The target is a Sphingomonadaceae protein of the polyketide cyclase / dehydrase and lipid transport family.

Target sequence: MPAIKKHAQATINRSADDIWARIGNFADISWIPGTEPQNCTMNGNLRSVTKDAWSFNLVQRLTEHDDKRHTYSYDLPEPISFESIAGPGKIVHVLNGTLTVTPTGESQSHVTWDLEAEDFIAGGAFVEYQLALDTVKAELEG

Starting nanobody, numbered sequentially along the chain: EVQLVESGGGVVQPGGSLRLSCVASRITLDEYPMAWYRQTPGNQRDWLATIGTDGSTDYADSVKGRFTVSRDNAKNTVYLQMNSLRPEDTALYYCRDVFLNYWGQGTLVTVSS

Backbone model:
């Protein structure tokens, strides 16, 4: 399956440091709607994530984490089969992400979450990413 | 919050038919791959059918030839047409995008004589 790129974004009326304090820990996905602490575990630089609909763990590898520049990136250490929930041939070879917070003013920042993923999951992943950014915007500005 | 609402379940005799509907609300899931699942008490949810963004479909062997998934993007709705129903098709039926971590309450299909 060809991988495609998606781009989630939000402008949040907070400093980059304040936003990063909430979202900048790869091991903490509690800011993402529909997640619980038991849905995410770490083994070194590998993050294992589960969802109720999945009969498998999604393992993601942290490849870059820079707290000064407010960015982290991750990929897949090996392909993951989605066949049990999506049908024959549904193998994810690519699921890359980069989360970045860029200051745009004294109390305003732009948050981007760039995704590259297999076609059959890219839409759902984008929806989750964009909803998460919108949710954290409401949380922080609220 | 994203919500997916399943409907159309009911009680039907063996050999009967039902059409299930899945409506998305609070966001538009325009042209995302969608799938149907079912669950019996004490068991994991089983994948049944997927409809891709290009309209392609895939089915589990247990329902192939009897169930048909389809989509109406104008109504933000996905359907599951179920024909030749059997007692073993009795379950709660759910729809969702493959990746999203949301489950509705489902719609119950009971096939009994």
């Amino acid at each position: 399956m060809p991988a495609i790129k998606k781009h989630a974004q939000a402008t949040i009326n907070r400093s980059a440091d304040d936003i990063w304090a909430r979202i900048g820990n790869f091991a903490d996905i509690s800011w993402i709607p529909g997640t619980e602490p038991q849905n995410c575990t770490m083994n070194g630089n590998l993050r294992s994530v589960t969802k109720d609909a999945w009969s498998f763990n999604l393992v993601q590898r942290l490849t870059e984490h820079d707290d000064k520049r407010h960015t982290y990136s991750y990929d897949l250490p090996e392909p993951i089969s989605f066949e049990s929930i999506a049908g024959p041939g549904k193998i994810v070879h690519v699921l890359n992400g980069t989360l970045t917070v860029t200051p745009t003013g004294e109390s305003q920042s732009h948050v981007t979450w760039d995704l590259e993923a297999e076609d059959f999951i890219a839409g759902g992943a984008f929806v989750e990413y964009q909803l998460a950014l919108d949710t954290v915007k409401a949380e922080l500005e609220g | 919050e994203v919500q997916l609402v399943e409907s159309g379940g009911g009680v039907v005799q063996p050999g009967g038919s039902l059409r299930l509907s899945c409506v998305a609300s609070r966001i538009t899931l325009d042209e995302y791959p969608m799938a149907w699942y079912r669950q019996t008490p004490g068991n994991q949810r089983d994948w049944l059918a997927t409809i891709g963004t290009d309209g392609s479909t895939d089915y589990a062997d247990s329902v192939k030839g009897r169930f048909t998934v389809s989509r109406d993007n104008a109504k933000n709705t996905v359907y599951l047409q179920m024909n030749s129903l059997r007692p073993e098709d009795t379950a709660l039926y759910y729809c969702r995008d493959v990746f999203l971590n949301y489950w509705g309450q489902g719609t119950l299909v009971t096939v009994s004589s």

Every structure and outcome here is a computed prediction, and nothing has been measured.

## Variant 1

Binder Phe99 lies against target Trp54, Phe82, Ile121, Gly124 and Ala125, and Leu100 against target Gly124, Val127 and Glu128. What does F99V/L100I do?

It ranks worse than the starting design, which remains the incumbent. No reliable binding pose emerges, so lost aromatic packing is only a possible cause.

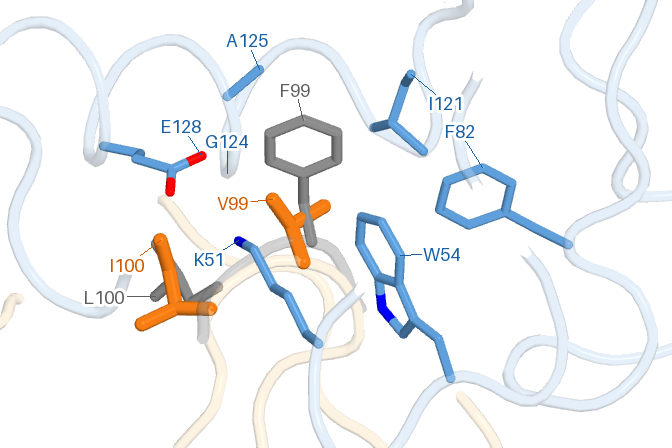
F99V/L100I near target Trp54, Phe82 and Gly124, with old side chains gray, new ones orange and target residues blue. The close-ups each come from a single predicted structure, whose polar contacts are dashed; the description keeps to bonds found in a majority of the models.

## Variant 2

T53P/F99V replaces the same ring along with binder Thr53, which grazes target Asp119. How does it fare?

The pair underperforms in silico. It cannot be placed confidently on the target, and neither substitution can be blamed alone.

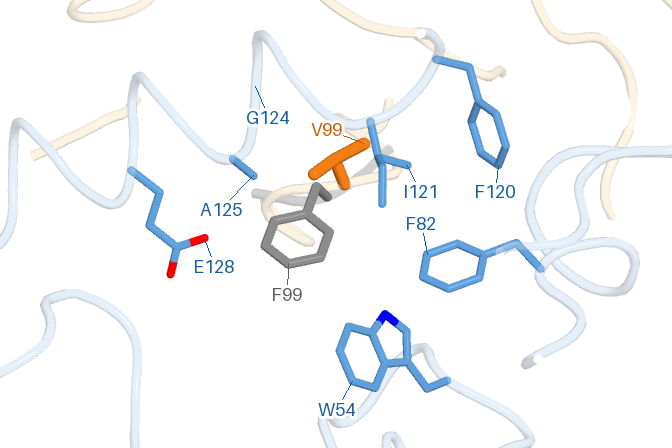
F99V among target Trp54, Phe82 and Ile121.

## Variant 3

Binder Val98 touches target Ala86, while Asn101 meets target Lys51 and hydrogen-bonds to the backbone of Gly34 and Asp52. What follows from V98A/N101Y?

It is predicted to be harmful. Asparagine's hydrogen bonds may be missed, but the pose is too uncertain to tell.

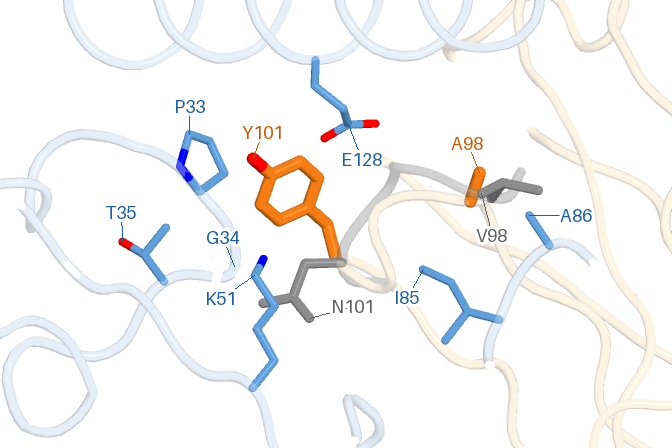
V98A/N101Y beside target Gly34, Lys51 and Ala86.

## Variant 4

Binder Ile27 and Leu100 both rest on Val127 in a target helix. How does I27L/L100Y compare?

This variant ranks worse, with no dependable pose to show how the bulkier tyrosine sits.

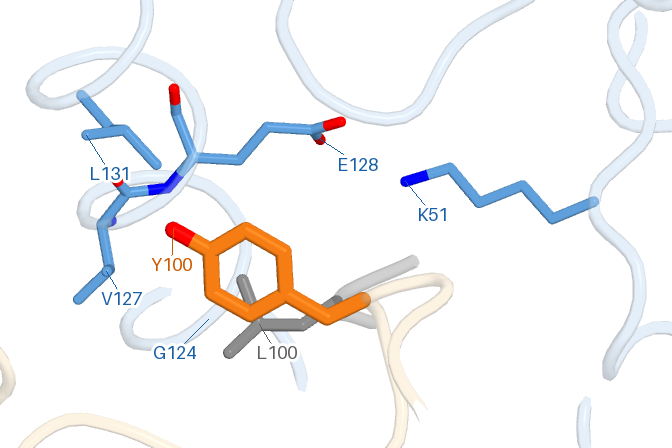
L100Y near target Val127, Glu128 and Leu131.

## Variant 5

Binder Thr53 and Asp97 only brush target Asp119 and Gly124, respectively. Does T53A/D97N matter?

It does, underperforming in silico and leaving the binding position unresolved. Such light original contacts do not explain the result.

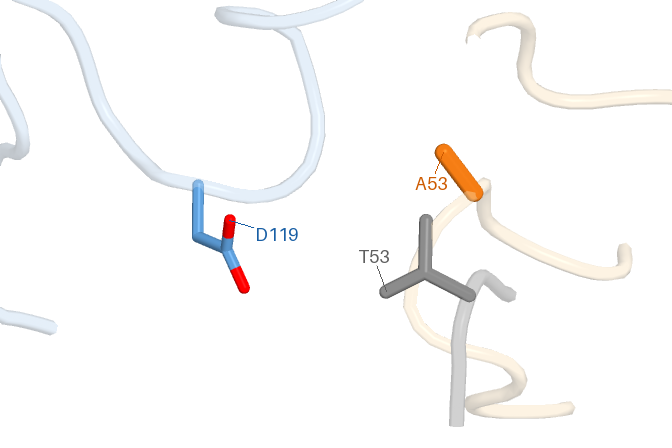
T53A beside target Asp119.

## Variant 6

F99I/N101D exchanges the binder's ring at target Trp54 and its amide at target Lys51. What is the effect?

The exchange is predicted to be harmful. Altered packing or hydrogen bonding could be responsible, though there is no trustworthy pose to check.

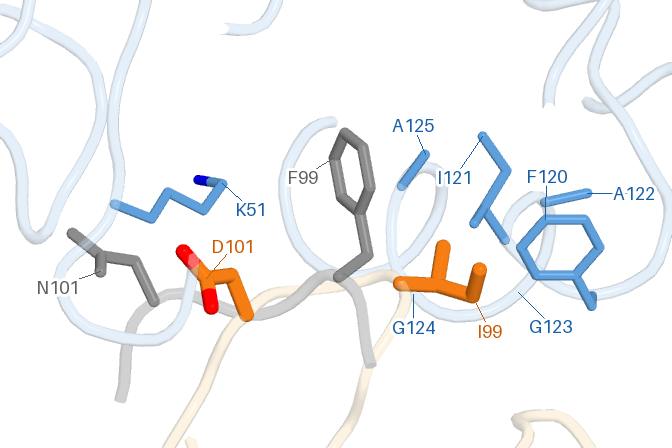
F99I/N101D overlaid on the incumbent's pose, near target Lys51, Ile121 and Gly124.

## Variant 7

In CDR1, Pro33 contacts target Phe120; in CDR3, Leu100 meets target Gly124, Val127 and Glu128. What comes of P33L/L100I?

The variant ranks far better and becomes the incumbent. Leu33 reaches target Lys90 as well as Phe120, while Ile100 keeps Gly124 and Val127. Binder Tyr32 gains target Gly124, and Ile27 loses target Val127. Replacing proline may relax CDR1 and extend its nonpolar reach, although the two substitutions' contributions are not separated.

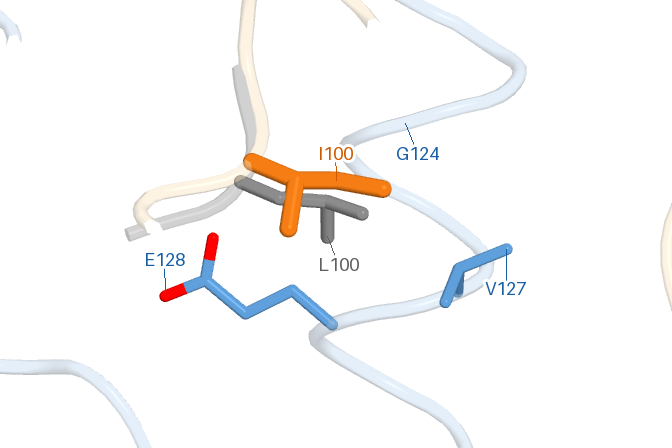
L100I against target Gly124, Val127 and Glu128.

## Variant 8

Binder Glu31 hardly reaches target Gly123, whereas Tyr32 covers target Gly123, Gly124 and Val127. How does E31L/Y32L perform?

It outperforms the incumbent in silico, and both leucines are carried forward. Leu31 lies against target Phe126, and Leu32 retains only Val127. Presenting a hydrocarbon instead of a carboxylate to this nonpolar helix face plausibly helps, but either substitution could contribute.

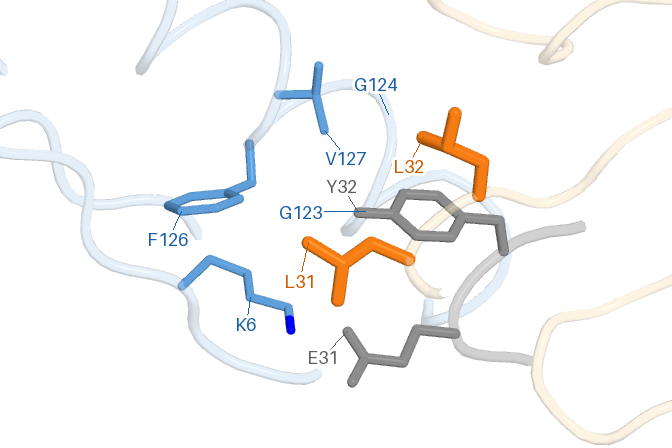
E31L/Y32L along target Gly123, Phe126 and Val127.

## Variant 9

Binder Leu31 now touches target Phe126, and Asp97 skims target Gly124. What happens with L31V/D97Y?

The pair ranks worse. Tyr97 contacts target Gly124, Val127 and Glu128, hydrogen-bonding to the last, but Val31 falls short of Phe126. Among other shifts, binder Leu32 leaves target Val127 and Val98 loses its bond to target Trp54. These losses may outweigh the gains.

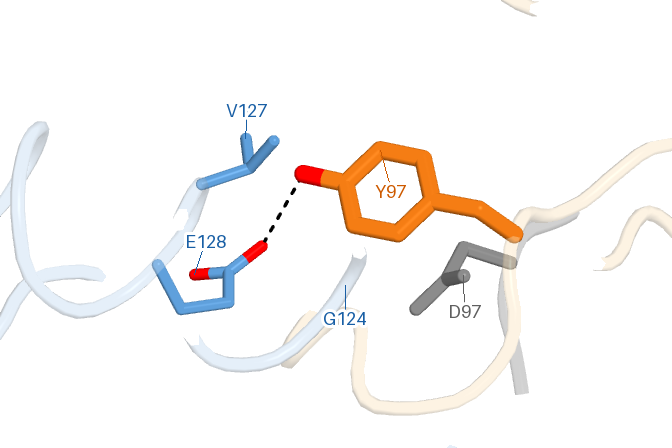
D97Y facing target Gly124, Val127 and Glu128.

## Variant 10

Binder Thr28 has no persistent target contact, while Phe99 still nestles against target Trp54 and Phe82. What does T28R/F99V do in this background?

It is predicted to be harmless, ranking about level, and the incumbent stays. Arg28 finds no steady partner. Val99 loses both aromatic neighbors but keeps target Ile121, Gly124 and the bond from its own backbone to Lys51. Binder Val98 picks up target Phe82, perhaps compensating.

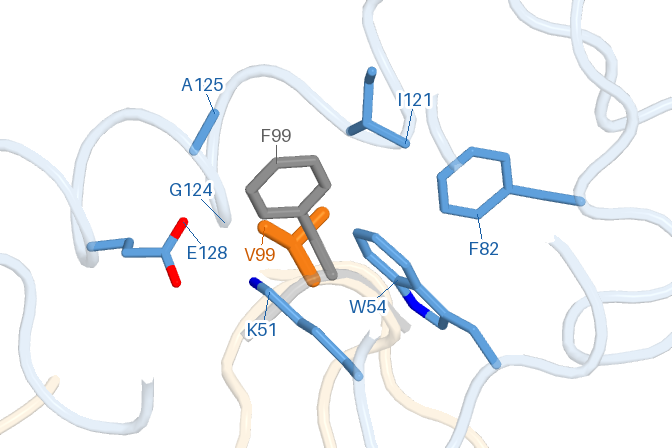
F99V with target Lys51, Trp54, Phe82 and Ile121.

## Variant 11

Binder Leu33 meets target Phe120; Val98 touches target Ala86 and bonds through its own backbone to Trp54. Where does L33M/V98I rank?

It ranks about the same and is not retained. Met33 contacts target Lys90 and Phe120. Ile98 adds target Phe120 and Ile121 but loses the hydrogen bond, so gains and losses may cancel.

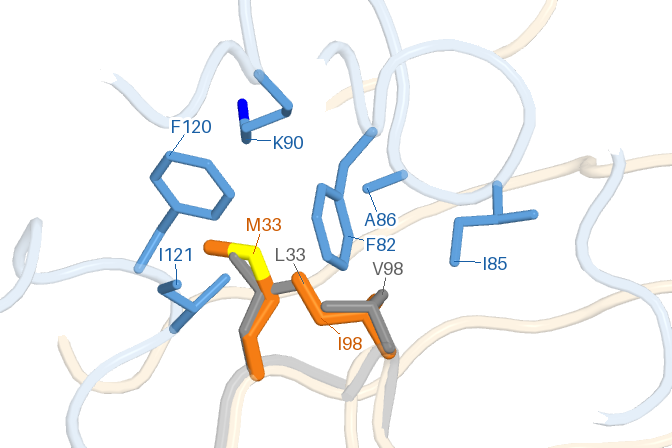
L33M/V98I near target Ala86, Lys90, Phe120 and Ile121.

## Variant 12

Binder Val98 sits on target Ala86, with Phe99 between the target's loops and helix. What results from V98L/F99I?

This variant ranks far worse, and the pose moves. Leu98 meets target Ile85, while Ile99 packs against only Ile121 and Gly124. Despite new helix contacts, binder Leu31 loses target Phe126, Leu33 loses Phe120, and Tyr37 loses its bond to Ile85. Reshaping both neighbors together seems to dislodge distant contacts.

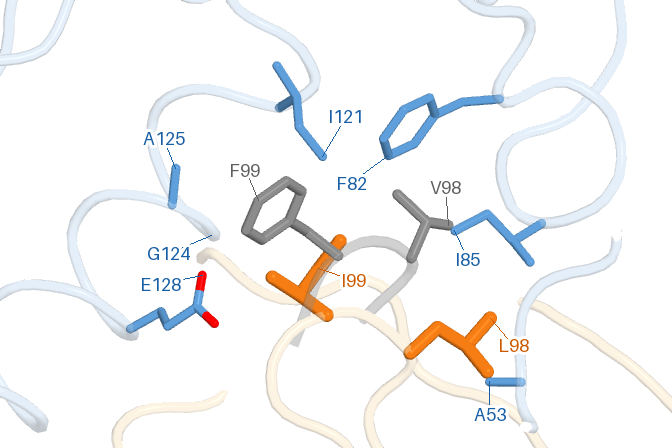
V98L/F99I among target Phe82, Ile85 and Ile121.

## Variant 13

Binder Arg96 contacts target Ala53, and Phe99 occupies the pocket at target Trp54 and Phe82. How does R96F/F99W fare?

It underperforms in silico. Phe96 keeps Ala53, and Trp99 extends to target Leu58 and Leu95 and hydrogen-bonds to Glu128. Binder Asn101 trades its bond to target Gly34 for one to Ala53. The contacts offer no clear explanation for the decline.

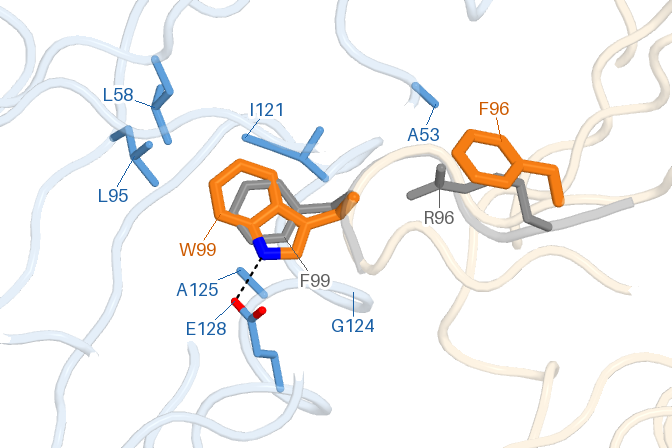
R96F/F99W near target Ala53, Leu58, Leu95 and Glu128.

## Variant 14

Binder Leu31 and Ile100 rest on target Phe126 and Gly124, respectively. What does L31Y/I100M change?

The ranking is essentially unchanged, so the incumbent stands. Tyr31 spans target Gly123, Phe126 and Val127, and Met100 moves to Val127 and Glu128. Tyrosine may be tolerated because it preserves the Phe126 contact.

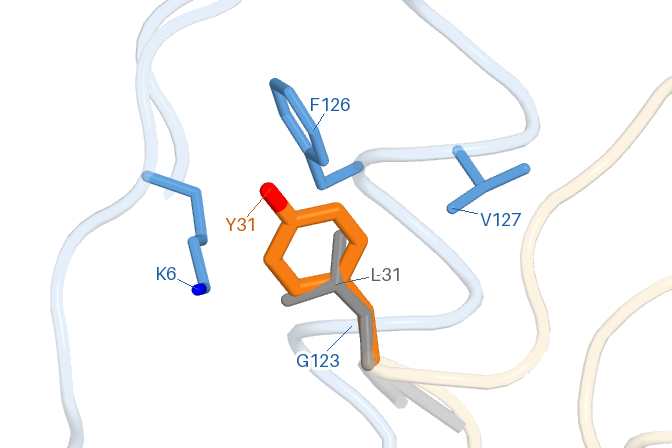
L31Y against target Gly123, Phe126 and Val127.

## Variant 15

Binder Thr50 hydrogen-bonds to the backbone of target Ala86, and Phe99 has mostly nonpolar target neighbors. What is expected of T50S/F99R?

The combination is predicted to be harmful. Ser50 preserves the bond. Arg99 forms a salt bridge with target Glu128 but loses Trp54 and Phe82 and lies near positively charged Lys51. Repulsion and a charge in oily surroundings may cost more than the bridge returns.

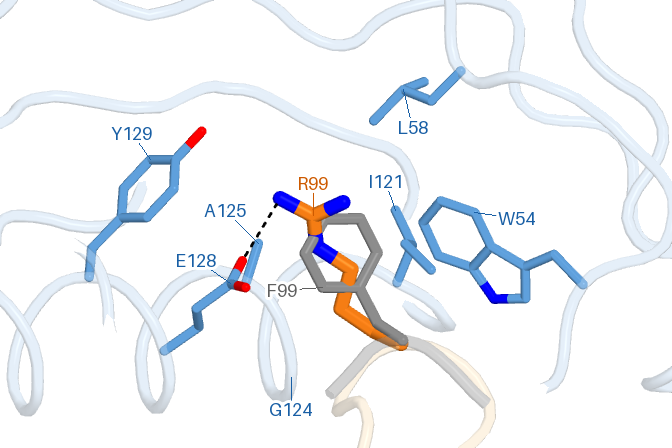
F99R among target Trp54, Ile121 and Glu128.

## Variant 16

Binder Ile100 touches target Gly124, while Asn101 meets target Lys51 and bonds to the Gly34 backbone. How does I100H/N101Y compare?

It ranks worse. His100 spreads along the target helix and bonds to the Glu128 backbone; Tyr101 bonds to target Asp52 instead of Gly34. Compact asparagine may suit these loops better, though its effect is not isolated.

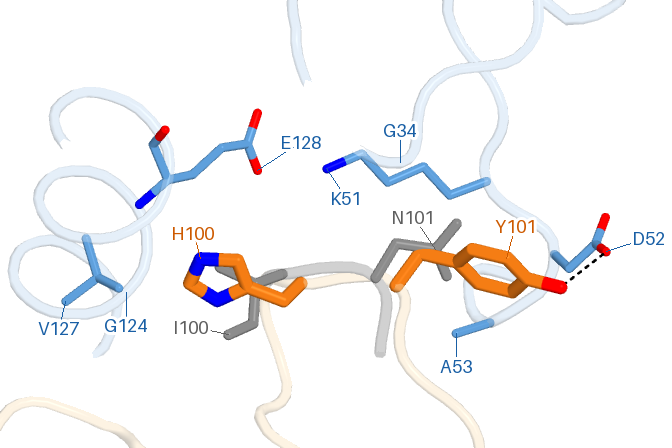
I100H/N101Y near target Gly34, Asp52 and Glu128.

## Variant 17

Binder Leu32 contacts target Val127, and Val98 contacts target Ala86. What does L32I/V98I bring?

The pair underperforms in silico. Ile32 adds target Gly123 and Gly124, and Ile98 adds Phe82, Ile85, Phe120 and Ile121, but framework Trp47 loses target Pro88. Since V98I is tolerated alongside L33M, the cause may be Ile32 or the combination.

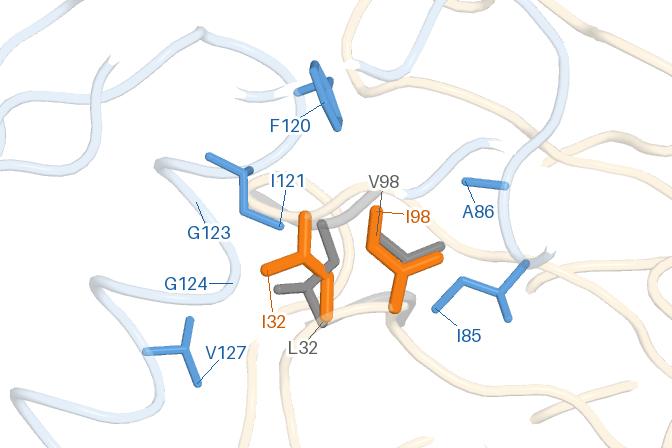
L32I/V98I beside target Ile85, Phe120 and Val127.

## What the predictions favor

The best design is variant 8, which carries E31L/Y32L/P33L/L100I and ranks far better than the start.

Its sequence: EVQLVESGGGVVQPGGSLRLSCVASRITLDLLLMAWYRQTPGNQRDWLATIGTDGSTDYADSVKGRFTVSRDNAKNTVYLQMNSLRPEDTALYYCRDVFINYWGQGTLVTVSS

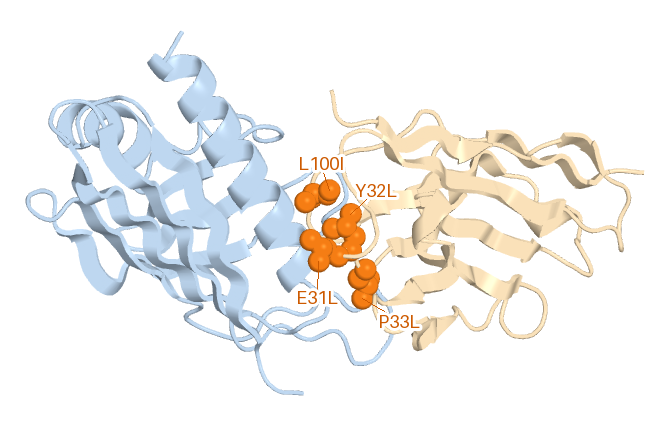
The final complex, with the target pale blue, the binder pale orange and substituted side chains as orange spheres.

The predictions favor nonpolar side chains at binder positions 31, 32 and 33, facing target Phe126, Val127 and Phe120. Leucine serves at all three, with Tyr31 and Met33 tolerated in the pairs tried. Binder Tyr37, Trp47 and Thr50 hold the target loop from Ile85 to Pro88 through aromatic packing and hydrogen bonds, while Asp58 pairs with target Lys90.

In CDR3, the favored arrangement puts compact Val98 on target Ala86, hydrophobic Phe99 between Trp54, Phe82 and the helix, Ile100 on Gly124, and polar Asn101 at the Gly34 backbone. Valine at 99 is tolerated only in the improved background, alongside T28R.

The predictions disfavor pairs that shorten Leu31, replace Asp97 or Asn101, or put isoleucine, tryptophan or arginine at 99, especially V98L/F99I. Because every substitution has a partner, individual preferences remain inferences, and extra contacts alone do not ensure better predicted binding.